The target is large ribosomal subunit protein uL18 from Halalkalibacterium halodurans.

Target sequence: MITKPIKNVARKKRHAHVRRTITGTPERPRLNVFRSSKHIYAQLIDDVNGVTVAAASSLDKELKLENGGNVEAAKKVGELVAKRALEKGYKTIVFDRGGYVYHGRVASLADAAREAGLQF

Starting minibinder sequence: DELEPNVARLVYLAKSVVRTPDKEVKAIMKQFAYAFLAELREEGRDSPEIMAILDRVEATLNGQ

Structure prediction before any mutation:
């Protein structure tokens, strides 16, 4: 039973569930983006099986980033996650902005992923 | 302002690590989770509730 006193637990579940109104499948995984003060992270999620099929972040040494929290880093992460996804045979995805406004780093990541060959 | 949503994201990320069978992807996601965990420990160090959640996440990751 959902009540106001247990709102944090129910809200956490509803929050995850609301984000998953955009649902990833094995055929069309969900490109999920989240960011911290220092880094930006991307993962492709098959929500049917509950697994991540590809991932990239500004932590990846191959990107050699000075600053993991800016628009340049977001573009490179978008390119990298798209390359990794394509190598595994994923081309069509659904983008999940994760509660962020579609602007700045989030938009740059998505645009770079699309330019790199992901369809969404 | 972002601490509670980010703790929830970390918990979800850790569950994804557990469920992901691909060893290469799992290793990448463990790196994400540990880096995020370290940031959130700094931000949440004055909250026993948050620190307890982070301890459980770390224990989960250590078993992977």
């Amino acid at each position: 039973m959902i009540t106001k006193p247990i709102k944090n637990v129910a809200r956490k579940k509803r929050h995850a569930h609301v984000r998953r109104t955009i649902t990833g499948t094995p055929e069309r995984p969900r490109l999920n983006v989240f960011r911290s003060s220092k880094h930006i992270y991307a993962q492709l999620i098959d929500d049917v099986n509950g697994v991540t099929v590809a991932a990239a972040s500004s932590l990846d040494k191959e990107l050699k980033l000075e600053n993991g929290g800016n628009v340049e880093a977001a573009k490179k992460v978008g390119e990298l996650v798209a390359k990794r996804a394509l190598e595994k045979g994923y081309k069509t995805i659904v983008f999940d902005r994760g509660g962020y406004v579609y602007h700045g780093r989030v938009a740059s990541l998505a645009d770079a992923a699309r330019e790199a060959g992901l369809q969404f | 302002d972002e601490l509670e949503p980010n703790v929830a994201r970390l918990v979800y990320l850790a569950k994804s690590v557990v469920r992901t069978p691909d060893k290469e992807v799992k290793a990448i996601m463990k790196q994400f989770a540990y880096a995020f965990l370290a940031e959130l420990r700094e931000e949440g160090r004055d909250s026993p509730e948050i620190m307890a959640i982070l301890d459980r996440v770390e224990a989960t990751l250590n078993g992977q």

All structures and binding effects described here are computed predictions, not experimental measurements.

Problem 1. The parent, meaning the best design so far, is at first the starting binder. Its Arg9, in helix 1, packs against target Phe34 and Tyr100 and hydrogen-bonds to Tyr100 and the Gly98 backbone. Its loop residue Pro21 rests on target Val51. Say we engineer R9Y/P21E into the binder. Gain, loss, or no real change in predicted binding?

Solution. No real change, so the parent stays. Binder Tyr9 still meets target Phe34 and now hydrogen-bonds to Asn32 and Gln43. Binder Glu21 finds no steady partner, and Leu13 and Thr20 lose contacts. The new bonds may offset these losses.

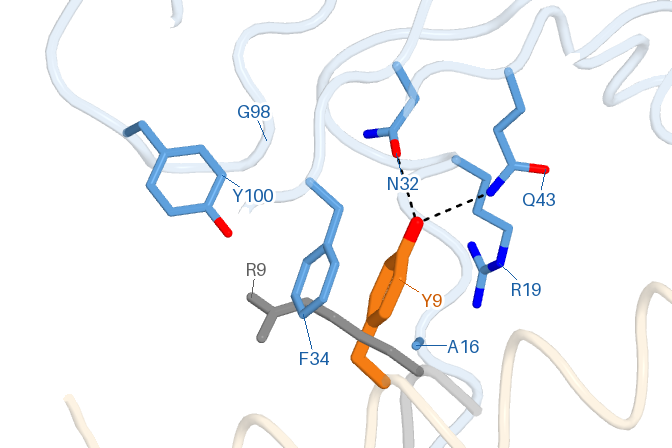
R9Y, with the old side chain gray, the new one orange, and target residues including Asn32, Phe34, Gln43 and Tyr100 blue. Only one of the repeated predictions is pictured each time, with dashes for its possible hydrogen bonds; a bond that most other predictions lack is treated as absent in the text.

Problem 2. Binder Val11, in helix 1, has no steady contact with the target. If V11Q were made, would you expect a stronger or weaker binder?

Solution. Neither; the prediction is comparable to before, and the edit is dropped. Gln11 also leaves the target alone, which probably explains the indifference.

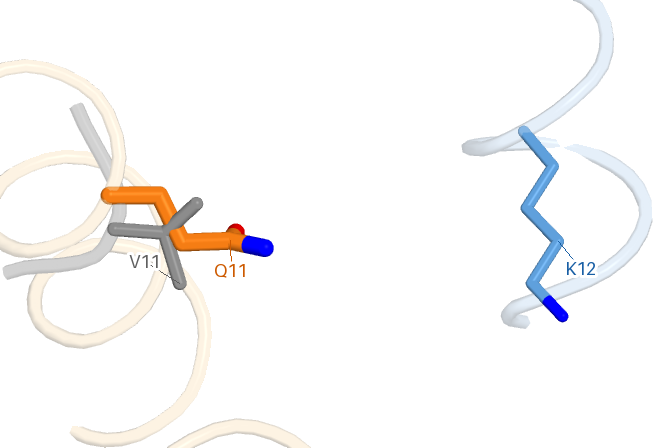
V11Q shown with target Lys12.

Problem 3. Binder Thr20, in the loop, hydrogen-bonds to the backbone of target Thr52, while binder Met29, in helix 2, lies against that same threonine. Tighter or looser binding after T20R/M29Y?

Solution. Much looser in the model, so the parent stands. Binder Arg20 sits near target Lys88, and binder Tyr29 meets target Ala55. The pose shifts, taking binder Arg9 from target Tyr100 toward Asn32 and Arg30. Repulsion between positive charges and the bulk of the new ring could both contribute.

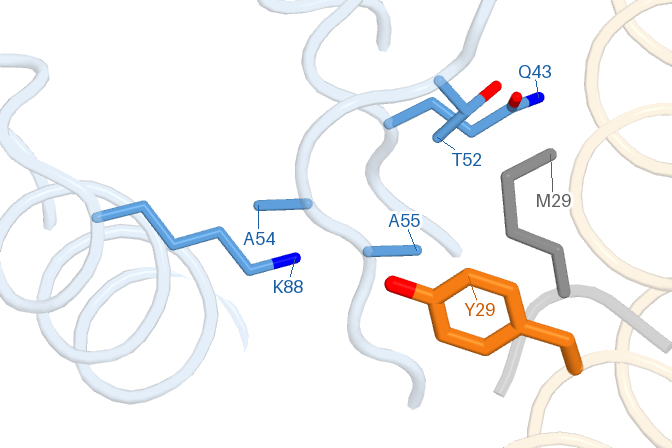
M29Y with target Gln43, Thr52, Ala54, Ala55 and Lys88.

Problem 4. Binder Ser16, in helix 1, hydrogen-bonds to target Thr52. Is the S16L mutant a stronger binder?

Solution. Yes, it is predicted to be stronger, and it becomes the parent. Leu16 settles against target Ile45, Gly50 and Val51. Covering this nonpolar patch of strand seems to outweigh losing the serine's bond, along with binder Arg9's contacts with target Tyr100 and binder Leu13's packing against target Phe34.

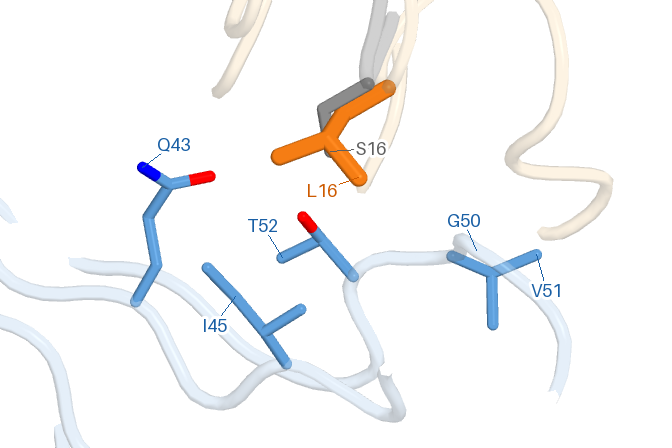
S16L with target Ile45, Gly50, Val51 and Thr52.

Problem 5. Binder Thr20 bonds to the backbone of target Thr52. Binder Glu39, in helix 2, hydrogen-bonds to target Ser36 and Ser37 and leans on Lys38. Does T20I/E39L improve binding, or is it a liability?

Solution. It is a severe predicted liability and is discarded. The mutant cannot be placed reliably on the target, so its contacts are unknown. Both edits make a polar side chain nonpolar, and leucine cannot supply the carboxylate's hydrogen bonds, but the blame cannot be divided.

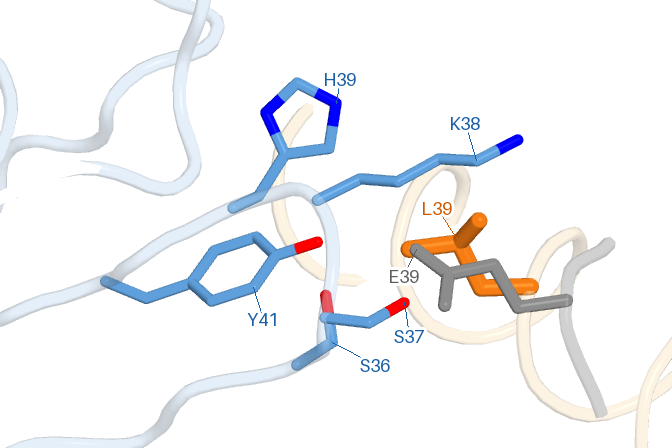
E39L with target Ser36, Ser37 and Lys38.

Problem 6. Binder Pro5, in helix 1, has no lasting target contact. Binder Phe32, in helix 2, lies across target Tyr41, Ala55, Ala56 and Ser57. Say we introduce P5L/F32M. Gain, loss, or no real change?

Solution. A large predicted gain, and both edits join S16L in the parent. Binder Met32 fits against target Tyr41, Gln43 and Ser57, while binder Leu5 has no steady partner. Binder Arg9 regains target Tyr100, and binder Val25 reaches target Ala54. Flexible methionine may follow the strand surface better than a rigid phenyl ring, and removing proline may steady helix 1. Neither edit is tested alone.

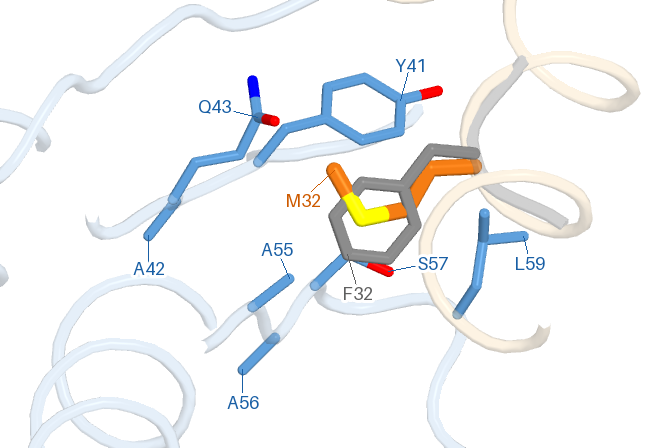
F32M with target Tyr41, Gln43, Ala55 and Ser57.

Problem 7. Binder Met32 contacts target Tyr41, Gln43 and Ser57, and binder Glu39 hydrogen-bonds to the target loop from Ser36 to Lys38. If M32W/E39N were made, would you call the result stronger or weaker?

Solution. Far weaker, by prediction, so neither edit is kept. Binder Trp32 spreads over target Phe34, Tyr41, Ala42, Gln43, Ala55 and Ser57, but binder Asn39 only grazes the loop, and binder Val25 and Ala35 lose packing. The large indole may lift helix 2, while asparagine may be too short to bond as glutamate does.

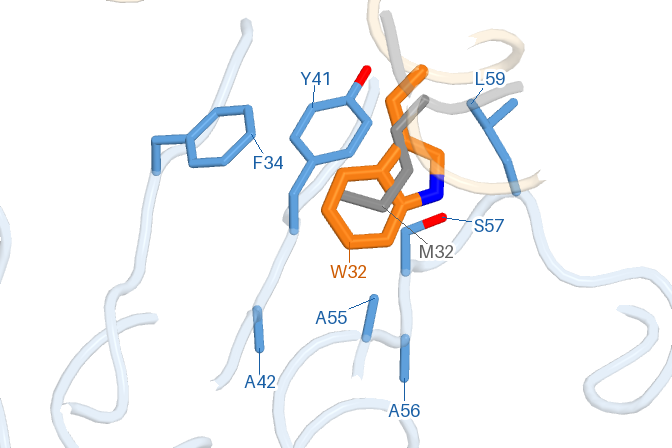
M32W with target Phe34, Tyr41, Ala55 and Ser57.

Problem 8. Binder Arg9 lies against target Phe34 and Tyr100, hydrogen-bonding to Tyr100 and the Gly98 backbone. Tighter or looser binding after R9M?

Solution. Looser, as modelled, and the parent is retained. Met9 touches all three target residues but makes no hydrogen bonds to them. A new salt bridge from binder Glu2 to target Arg35 does not rescue the mutant. Since the tolerated tyrosine also forms hydrogen bonds, this position appears to need a polar tip as well as packing.

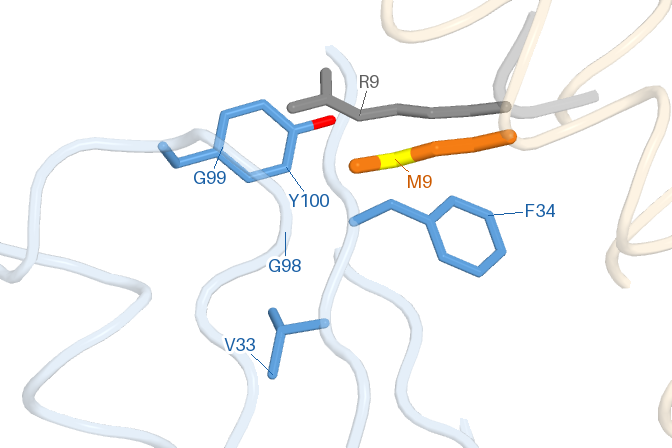
R9M with target Phe34, Gly98 and Tyr100.

Problem 9. In helix 2, binder Val25 sits on target Thr52, Val53 and Ala54, and binder Ile28 on target Ala55. Is the V25Y/I28L mutant a stronger binder?

Solution. No, it is predicted to be much weaker and is set aside. Binder Tyr25 leaves target Thr52 and extends to Ala55, Arg84 and Lys88, while binder Leu28 keeps the isoleucine's partner. Tyrosine may be too large where the helix lies close to the strand, though leucine's different branching could matter too.

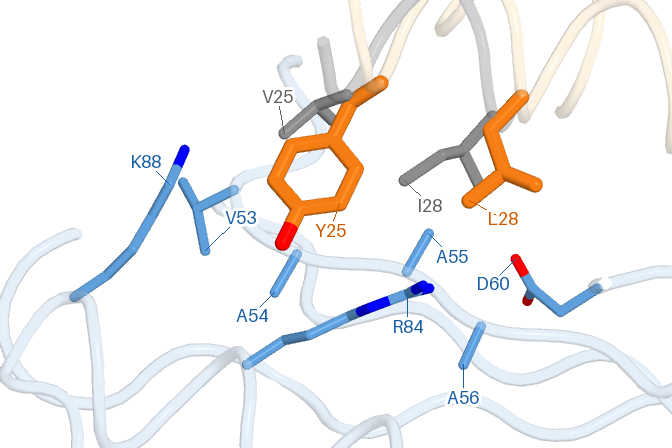
V25Y/I28L with target Val53, Ala54, Ala55, Arg84 and Lys88.

Problem 10. Binder Leu5, early in helix 1, makes no persistent target contact. Does L5M improve binding, or is it a liability?

Solution. Neither; it is neutral in the model, and Leu5 stays. Methionine gains no stable contact either, and both residues suit a helix, so they are plausibly interchangeable here.

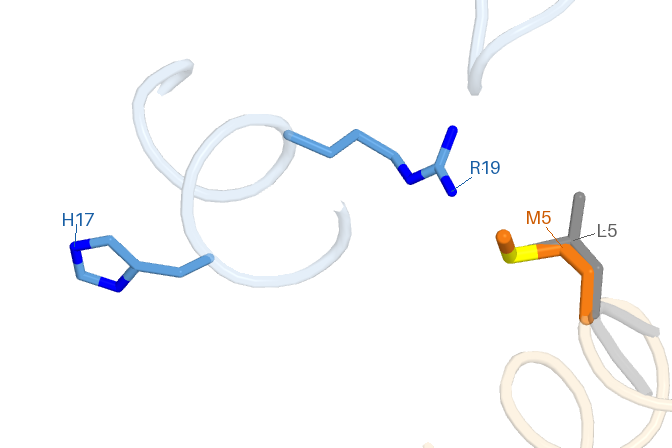
L5M with target His17 and Arg19.

Problem 11. Binder Ala8, in helix 1, just brushes target His17 and Val18. Say we build in A8L. Gain, loss, or no real change?

Solution. No real change is predicted, and the parent remains. Leu8 merely skims target Val9 and Lys13, so its extra nonpolar surface probably goes largely unburied.

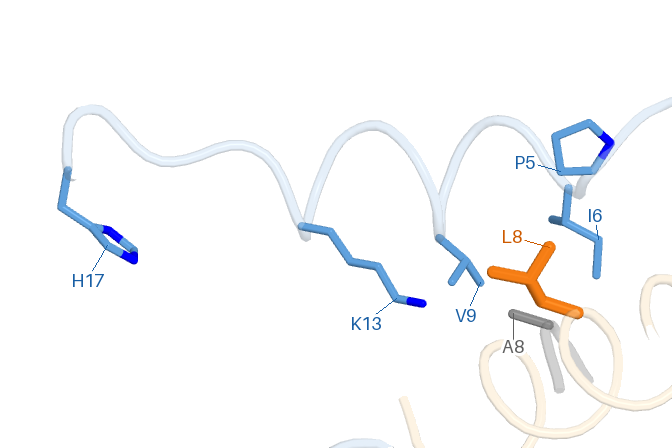
A8L with target Val9, Lys13 and His17.

Problem 12. Binder Arg19, at the end of helix 1, hydrogen-bonds to the backbone of target Asn49 and Gly50 and rests on Gly50. If R19H were made, would you expect a stronger or weaker binder?

Solution. Neither; computed binding is comparable, and the parent keeps arginine. His19 has only glancing contact with target Gly50 and Val51. The lost bonds apparently contribute little, perhaps because water can replace them.

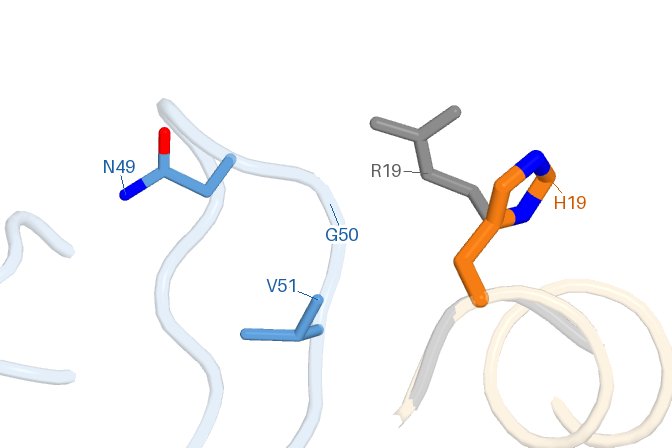
R19H with target Asn49, Gly50 and Val51.

Problem 13. Binder Leu16 nestles against target Ile45 and Val51. Tighter or looser binding after L16T?

Solution. Looser, the model predicts, so leucine stays. Thr16 hydrogen-bonds to target Gln43 and Thr52 and touches Gly50, while binder Arg19, Val25 and Met32 lose contacts. Serine and threonine both form hydrogen bonds here and both trail leucine, suggesting that nonpolar coverage is worth more at this patch.

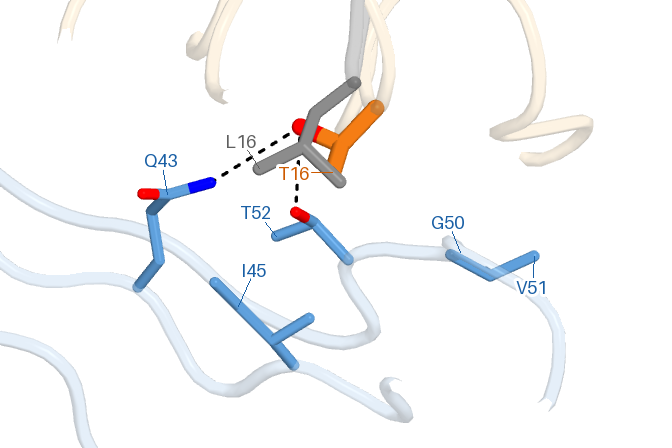
L16T with target Gln43, Ile45, Val51 and Thr52.

Problem 14. Binder Gln31, in helix 2, leans against target Leu59. Is the Q31Y mutant a stronger binder?

Solution. No, it is expected to bind about as well, and is not adopted. Tyr31 meets the same loop leucine, so the ring seems to add little to what glutamine already covers.

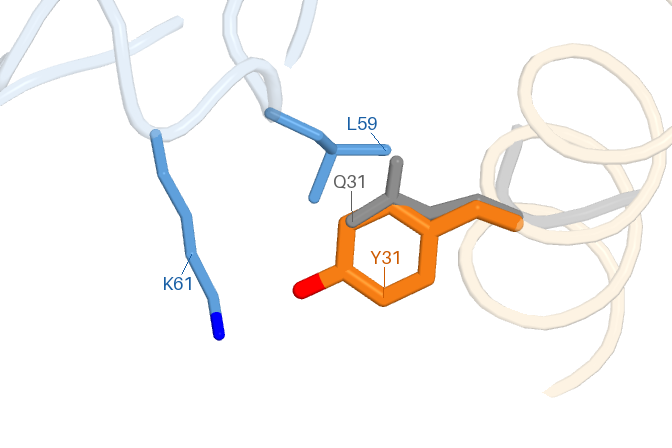
Q31Y with target Leu59 and Lys61.

Problem 15. Binder Leu13, in helix 1, lightly touches target Phe34 and Gln43. Binder Met32 packs against target Tyr41, Gln43 and Ser57. Does L13F/M32H improve binding, or is it a liability?

Solution. Neither; the prediction is neutral, leaving the parent in place. Binder Phe13 packs more fully against leucine's partners. Binder His32 contacts target Tyr41, Ala55 to Ser57 and Leu59, and hydrogen-bonds to Asp60. Binder Tyr12, Val25 and Ala35 give up contacts, so gains and losses may cancel.

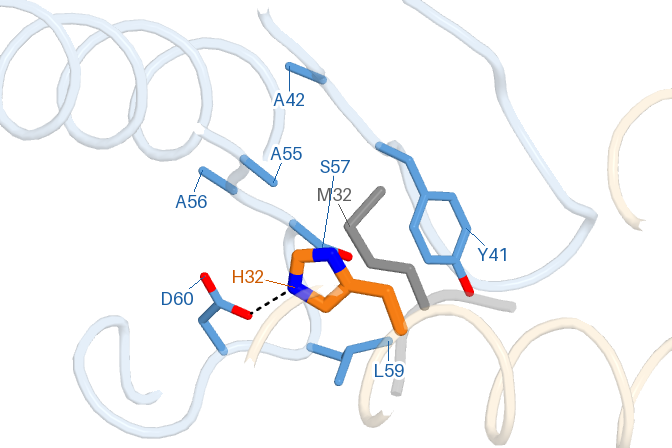
M32H with target Tyr41, Ser57, Leu59 and Asp60.

Problem 16. Binder Glu39 hydrogen-bonds to the side chains of target Ser36 and Ser37 and the backbone of Ser37 and Lys38. Say we engineer E39G. Gain, loss, or no real change?

Solution. A predicted loss, so glutamate stays. Gly39 has no steady hold on the target, although binder Met32 picks up target Phe34. This single edit supports a role for the carboxylate in anchoring the loop, though glycine may also destabilize helix 2.

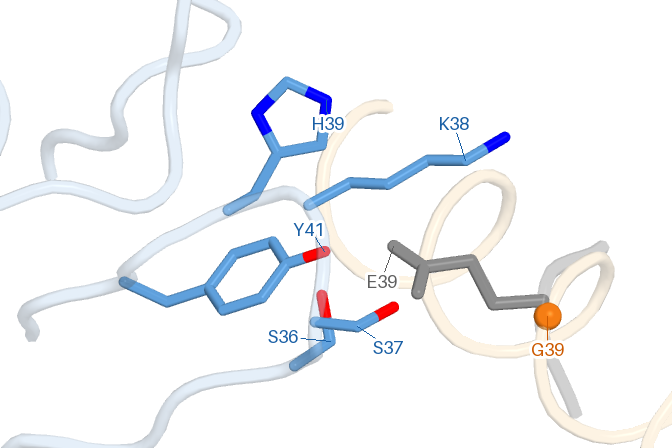
E39G with target Ser36, Ser37 and Lys38.

Problem 17. Binder Tyr12, in helix 1, hydrogen-bonds to target Arg30 and Asp47, and binder Gln31 touches target Leu59. If Y12R/Q31F were made, would you call the result stronger or weaker?

Solution. Neither; predicted binding is much as before, and the parent is unchanged. Binder Arg12 has no stable partner, while binder Phe31 stays on target Leu59. The tyrosine's bonds may be dispensable, unless the phenylalanine masks their loss.

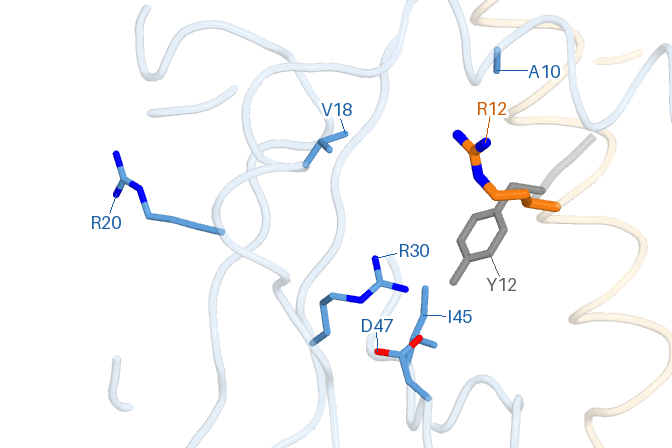
Y12R with target Arg30, Ile45 and Asp47.

The best design overall is P5L/S16L/F32M, predicted to bind far better than the start, with a confidently modelled interface.

Final sequence: DELELNVARLVYLAKLVVRTPDKEVKAIMKQMAYAFLAELREEGRDSPEIMAILDRVEATLNGQ

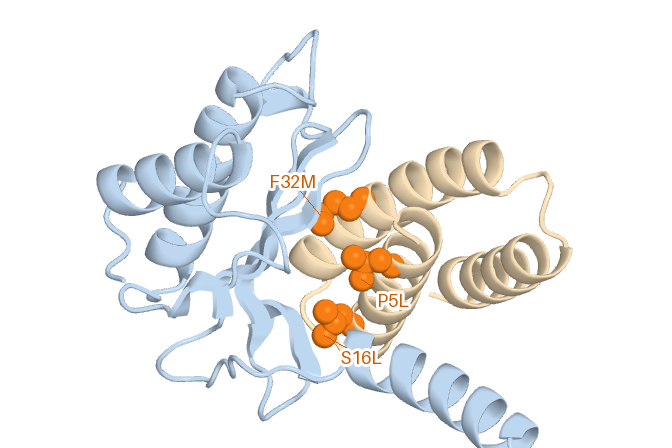
The final complex, with the target pale blue, the binder pale orange and the side chains that differ from the start as orange spheres.

The predictions favor a binder that lays moderately sized nonpolar side chains on the target's strands and hydrogen-bonds to the flanking loops. Single edits give the clearest support to three binder positions: leucine at 16 over target Ile45 and Val51, glutamate at 39 for the target's Ser36 to Lys38 loop, and a residue at 9, such as arginine, that both packs against target Phe34 and forms hydrogen bonds. Paired edits suggest methionine at binder position 32 against target Tyr41, and keeping the binder's Thr20, Val25, Ile28 and Met29 along the target strand from Thr52 to Ala55.

Binder positions 8, 11, 12, 19 and 31 tolerate the replacements tried, and position 5 accepts leucine or methionine. The predictions disfavor small polar residues at 16 and the loss of hydrogen bonding at 9 or 39. Less certainly, they argue against large rings at 25, 29 or 32 and against a positive charge near target Lys88.